Researcher: The target is a DUF7352 domain-containing protein from Kurthia: MKVYKYPVRVNTVETIDLPLGAKPLSIAFQYDKVYIYALVKPEEQKTASVQVIVAGTGDPLPEDIDTFTYLNTIQMFDQQWNLHGFYKK

The starting nanobody, numbered sequentially along its chain, is: QVQLVESGGGLVQAGGSLRLSCAASGFTFRILQRAWYRQAPGKEREWVAAIIPSLGLTRYADSVKGRFTISRDNAKNTVYLQMNSLKPEDTAVYYCNVTTNVNERLYEKYWGQGTQVTVSA

Computed backbone of the complex, before any changes:
């Protein structure tokens, strides 16, 4: 098992393909992008779709947000920005 | 040499509008955040608005939401603050601010010299 990162957009529900059986772990801001980190089997050739939403405090969320799993919140640039990551298999 | 040049300040009547500009030059690293702050006489400097260009995100202080809009022109390396429905309490020196990398894991903030905005009743 290894931890891989995948870039994601902010304020939109995004569907990404991860290796089958991947476990999302967290979001992070690195340099100028937001990534979702996932625990994966590097040799796994099959993929499964995962929905991801990263949104700021007070920003709109999808109506079905209660079906998503919360990952974490990141704070950037003197805590002026708070981004919250969610996913749904 | 890094430079931030604010312009567009002035005297305006309450209810009026102004557009501030901040041109950035001399930065060798990617600009991560651009922001506006203001400082009224006898008060601490306060944050007004910010944009993260790579993410397309904007944020505003509660006191200016719905009245002020931050935007940018990448070709001119310039950020703007459109200020509408101005109130006397918006009177302040407005400063632009840039957050940039100095290397892979460190970043610094740079400040302009400020531009005066005065809103008369």
């Amino acid at each position: 098992m290894k931890v891989y990162k995948y870039p994601v957009r902010v304020n939109t529900v995004e569907t990404i393909d991860l290796p089958l059986g991947a476990k999302p772990l967290s979001i992070a801001f690195q340099y100028d992008k937001v990534y979702i980190y996932a625990l994966v089997k590097p040799e796994e050739q099959k993929t499964a779709s995962v929905q991801v939403i990263v949104a700021g405090t007070g920003d709109p969320l999808p109506e079905d947000i209660d079906t998503f799993t919360y990952l974490n919140t990141i704070q950037m640039f003197d805590q002026q920005w708070n981004l919250h990551g969610f996913y749904k298999k | 040499q890094v430079q931030l040049v604010e312009s567009g300040g002035g005297l305006v009547q309450a209810g009026g509008s102004l557009r501030l500009s901040c041109a950035a030059s001399g930065f060798t690293f990617r600009i991560l955040q651009r922001a506006w702050y203001r400082q009224a006489p006898g008060k601490e400097r306060e944050w007004v608005a910010a944009i993260i260009p790579s993410l397309g995100l904007t944020r505003y202080a509660d006191s200016v939401k719905g009245r002020f809009t931050i935007s940018r022109d990448n070709a001119k390396n310039t950020v703007y603050l459109q200020m509408n429905s101005l109130k006397p309490e918006d009177t302040a020196v407005y400063y632009c601010n840039v957050t940039t990398n100095v290397n892979e894991r460190l970043y610094e903030k740079y400040w302009g010299q400020g531009t005066q905005v005065t809103v008369s009743a």

All structures and binding effects here are inferred by computation, not measured.

What do the binder edits R30E and A50L do?

Modeller: They are predicted to weaken binding greatly. Originally, R30 in CDR1 forms a salt bridge with target D32, and A50 in CDR2 rests against target W81. The variant cannot be placed reliably, so charge repulsion and crowding are only possible causes.

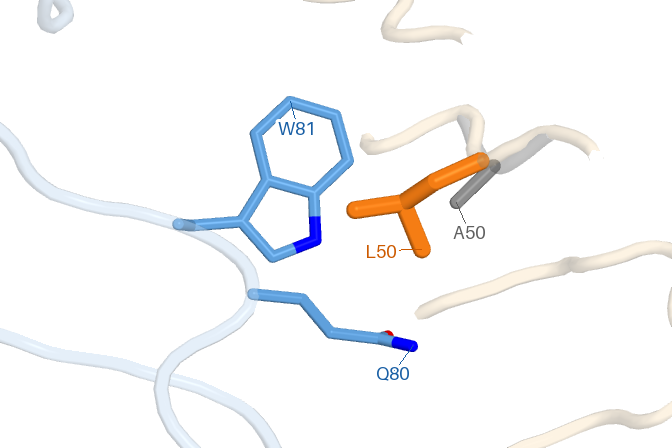
A50L overlaid on the earlier pose near target Q80 and W81, with the old side chain gray, the new orange and target residues blue. Each close-up shows one of several predicted models, with close polar atoms joined by dashes; the description keeps to bonds found in a majority of the models.

Researcher: What about I52F and L55I in CDR2?

Modeller: A large predicted loss, with no dependable pose. I52 normally meets target F77 and W81, while L55 covers target V10, F29 and V34. Both replacements are hydrophobic, suggesting that shape matters too.

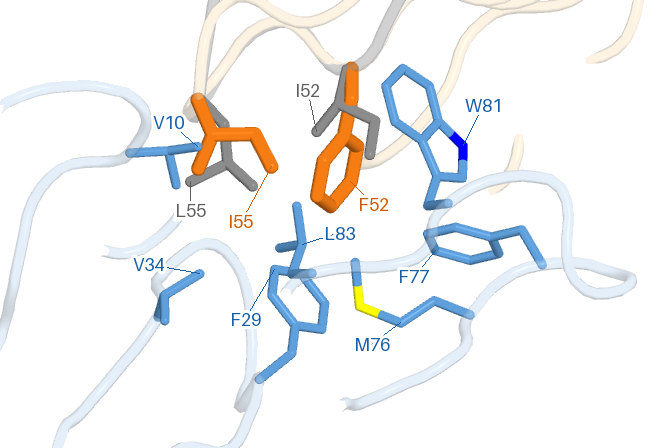
L55I and I52F with target V10, F29, V34, F77 and W81.

Researcher: And L32T with A50F?

Modeller: That variant is much less likely to bind, by the model, and its placement is uncertain. Threonine may shrink the CDR1 contact with target F77, while phenylalanine may not fit where alanine meets target W81.

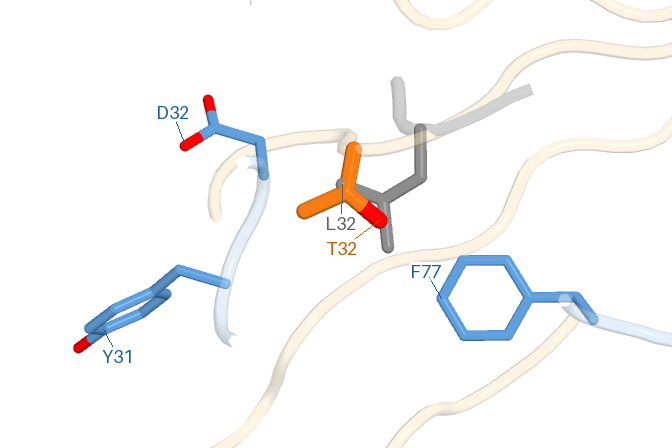
L32T beside target Y31, D32 and F77.

Researcher: How do T99A and R105T in CDR3 fare?

Modeller: They are predicted to strengthen binding, making this the current lead. A99 keeps threonine's contact with target F77, and neither residue at 105 engages the target steadily. Target Y31 gains packing from binder L32 and a backbone hydrogen bond with binder E104, so the loop may settle better.

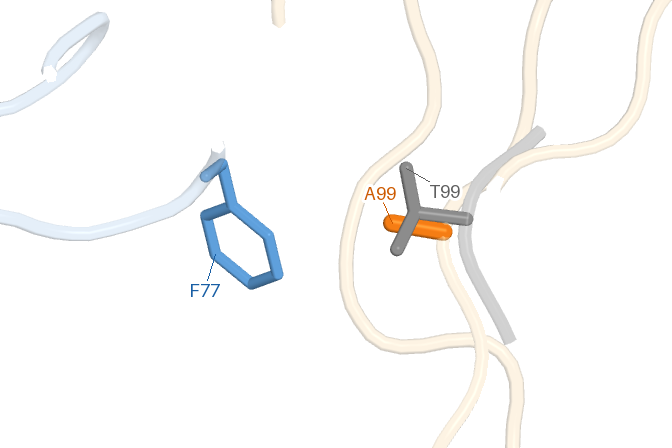
T99A next to target F77.

Researcher: On that lead, what about L32Q, I52V, A99T and N101D?

Modeller: They are computed to be strongly unfavorable, leaving no trustworthy pose. In the current lead, L32, I52 and A99 surround target F77, and N101 touches target Y31. Added polarity and altered shapes may disrupt this aromatic packing.

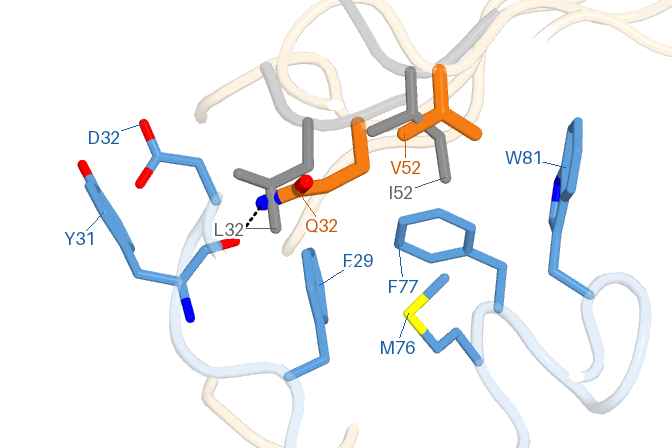
L32Q and I52V near target Y31, F77 and W81.

Researcher: What happens with L32D, I51R, L55Y and Y107Q?

Modeller: They are predicted to impair binding severely. L32 and L55 supply hydrophobic contacts, I51 only grazes target W81, and Y107 in CDR3 hydrogen-bonds to target D78 and the F77 backbone. The new arrangement is unresolved, but an aspartate near target D32 and F77 could be costly.

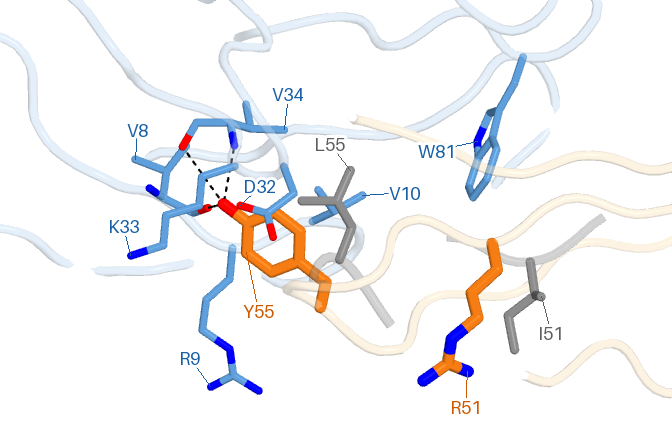
L55Y and I51R with target V10, K33, V34 and W81.

Researcher: And S54N with Y107W?

Modeller: A predicted loss. N54 in CDR2 still hydrogen-bonds to target D32, but loses serine's bond to its backbone. W107 lies against target F77 and D78 without tyrosine's hydrogen bonds, and binder E104 loses its backbone bond to target Y31. These missing bonds may account for it.

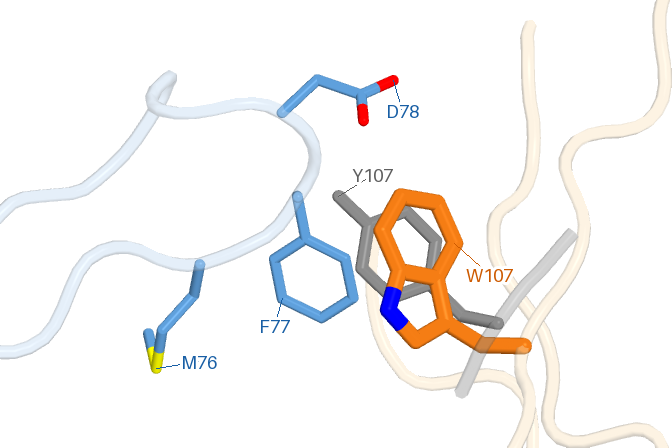
Y107W beside target M76, F77 and D78.

Researcher: What about Q33R, N101A, N103T and P104 in place of glutamate, E104P?

Modeller: Together they are computed to be favorable and enter the current lead. R33 in CDR1 keeps contacts with target F77 and Q80, trading glutamine's hydrogen bond to target W81 for packing, which suits arginine's flat, charged group. Framework Y37 gains a hydrogen bond to target Q80. The edited CDR3 positions meet target Y31 as before, though proline may stiffen the loop. No edit's contribution is isolated.

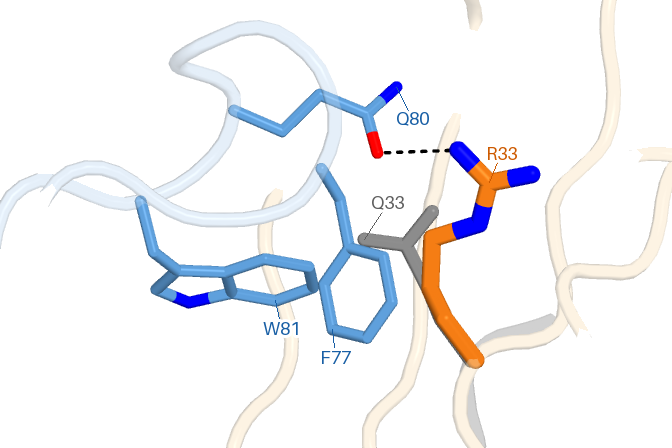
Q33R with target F77, Q80 and W81.

Researcher: From there, what do R33S and L55N do?

Modeller: They are predicted to weaken binding sharply. S33 hydrogen-bonds to target Q80 and W81 but loses arginine's packing against the tryptophan. N55 abandons target V10, F29, K33 and V34, merely brushing D32. New contacts from binder A35 and Y37 apparently cannot replace the lost nonpolar coverage.

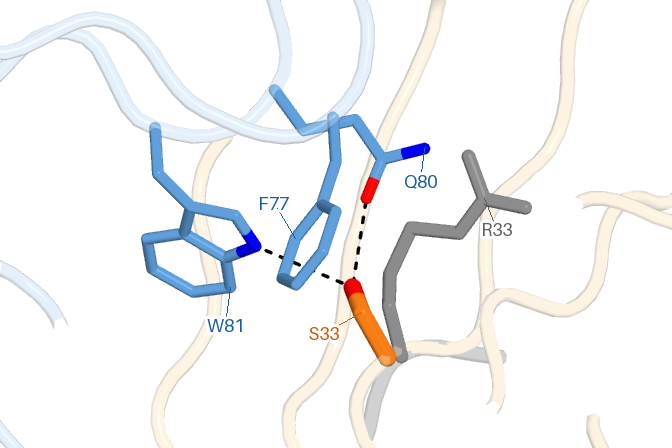
R33S near target F77, Q80 and W81.

Researcher: How about L57F and A99P?

Modeller: This variant is far less likely to bind, by the model, and has no reliable pose. L57 in CDR2 sits against target V10 and W81, where a ring may be too bulky. Proline could distort the binder backbone where A99 meets target F77.

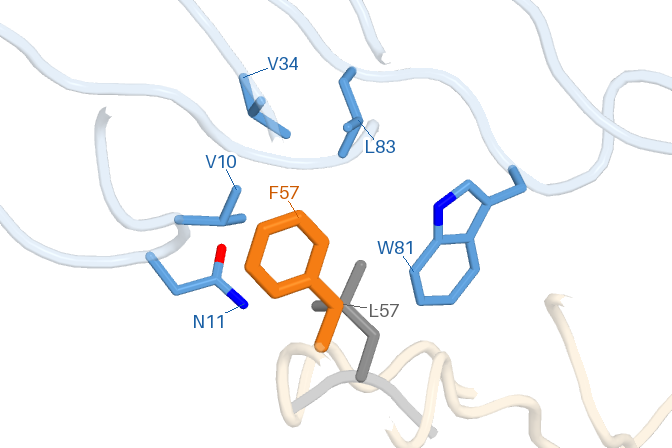
L57F among target V10, V34, W81 and L83.

Researcher: And R30Y with P104S?

Modeller: The pair is computed to be unfavorable. Y30 touches target D32 but cannot form arginine's salt bridge. S104 loses proline's packing and backbone hydrogen bond with target Y31, perhaps because the loop loosens. Binder L55 also slips off target V10.

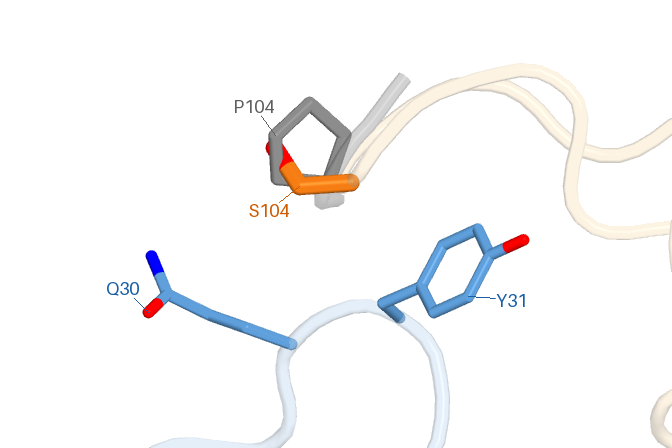
P104S beside target Q30 and Y31.

Researcher: What comes of F29N and K109E?

Modeller: They are predicted to improve binding and join the current lead. Binder position 29 in CDR1 has no persistent target contact before or after, and E109 in CDR3 gives up lysine's salt bridge with target D78. The contacts do not explain this gain.

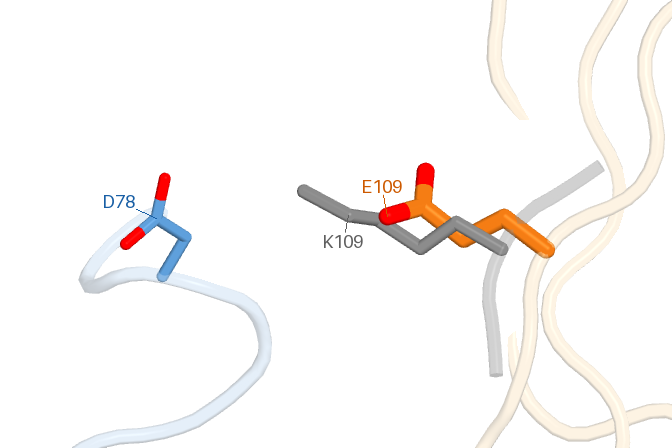
K109E with target D78.

Researcher: What about R30P and R34M in CDR1?

Modeller: Predicted binding is essentially unchanged, so the current lead stays. P30 loses packing against target Y31 and D32, along with the salt bridge, while binder position 34 makes no lasting contact either way. That bridge appears dispensable here.

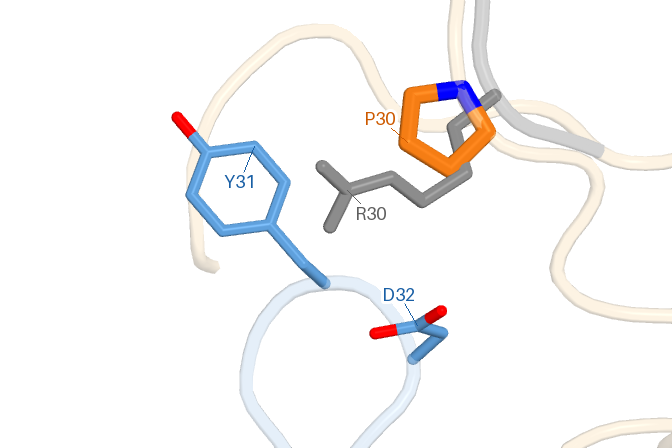
R30P near target Y31 and D32.

Researcher: And R30P with R33Q?

Modeller: A large predicted loss. P30 again disengages, while Q33 keeps touching target F77 but exchanges arginine's W81 packing and Q80 hydrogen bond for a hydrogen bond to W81. Since R30P is tolerated alongside R34M, R33Q is the likelier cause, though it is not tested alone.

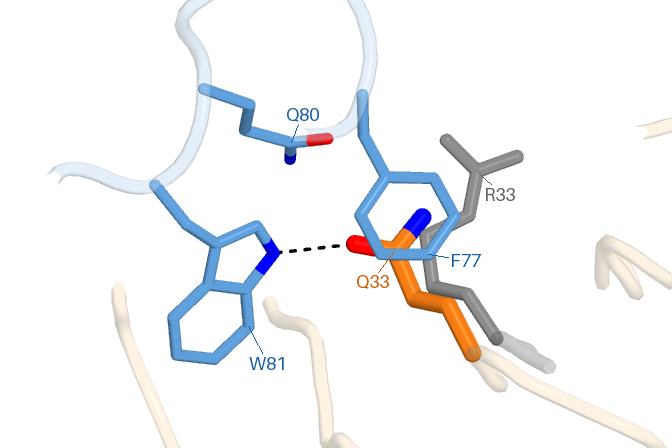
R33Q beside target F77, Q80 and W81.

Researcher: How do L32F, I52G, L55F and L57T fare?

Modeller: They are predicted to impair binding greatly, and no convincing complex emerges. The original side chains together cover target V10, F29, V34, F77, W81 and L83. Enlarging some while shrinking others probably spoils that hydrophobic fit.

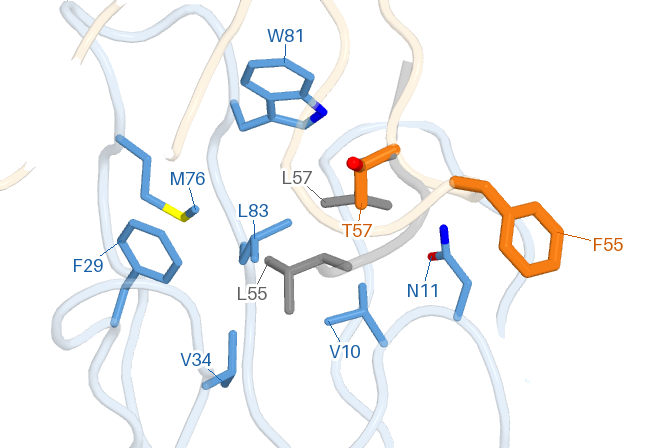
L55F and L57T overlaid on the earlier pose near target V10, F29, V34, W81 and L83.

Researcher: What about R30T, A50N, S54T and T58G?

Modeller: The combination is computed to be highly unfavorable. In the current lead, R30 and S54 hold target D32, while A50 contacts target W81 and T58 skims it. The new geometry is uncertain, but a larger, polar asparagine may suit that ring poorly.

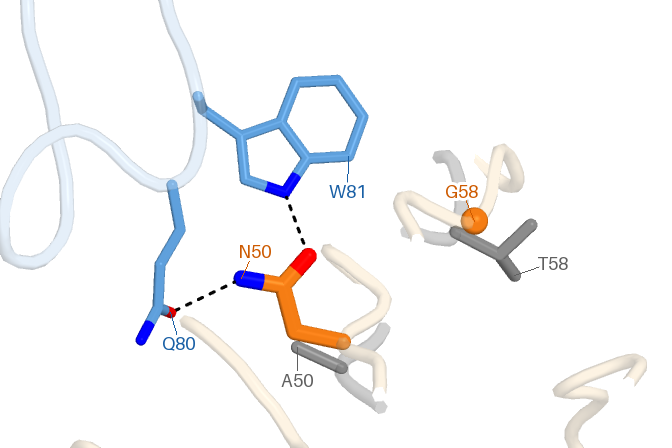
A50N and T58G with target Q80 and W81.

Researcher: And A50N, I51L, T58V and Y107M?

Modeller: A large predicted loss, without a credible pose. I51 and T58 hardly reach target W81, whereas A50 lies against it and Y107 against target F77. Disturbing those closer contacts is a plausible cause, but the edits cannot be separated.

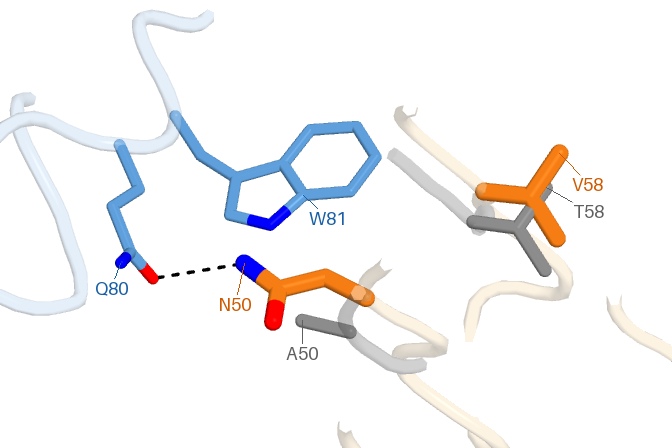
A50N and T58V with target Q80 and W81.

Researcher: Which design is best overall?

Modeller: The current lead, carrying F29N, Q33R, T99A, N101A, N103T, E104P, R105T and K109E. It is a large predicted gain over the start, with a moderately confident interface.

Its sequence is: QVQLVESGGGLVQAGGSLRLSCAASGFTNRILRRAWYRQAPGKEREWVAAIIPSLGLTRYADSVKGRFTISRDNAKNTVYLQMNSLKPEDTAVYYCNVATAVTPTLYEEYWGQGTQVTVSA

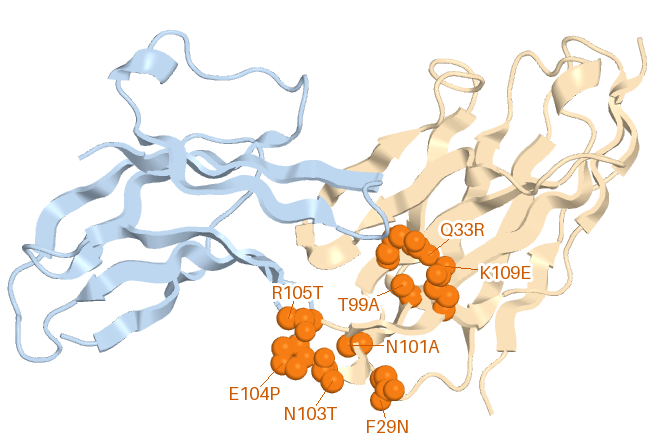
The final complex, with the target pale blue, the binder pale orange and side chains differing from the start as orange spheres.

Researcher: What does this target want from a binder?

Modeller: The predictions favor closely fitted aliphatic side chains: binder L32, I52 and A99 around target F77, a small A50 against target W81, and binder L55 and L57 over the patch around target V10. They also favor arginine at binder position 33, lying against target F77 and W81 and joining binder Y37 in hydrogen-bonding to target Q80. Around this core, binder S54 and P104 bond to the backbone of target D32 and Y31 respectively, and binder Y107 covers target F77.

The salt bridges from binder positions 30 and 109 appear optional. The predictions argue against replacing R33, enlarging A50, or putting polar or aromatic residues at binder positions 32, 52, 55 and 57, although each of these lessons comes from combined edits.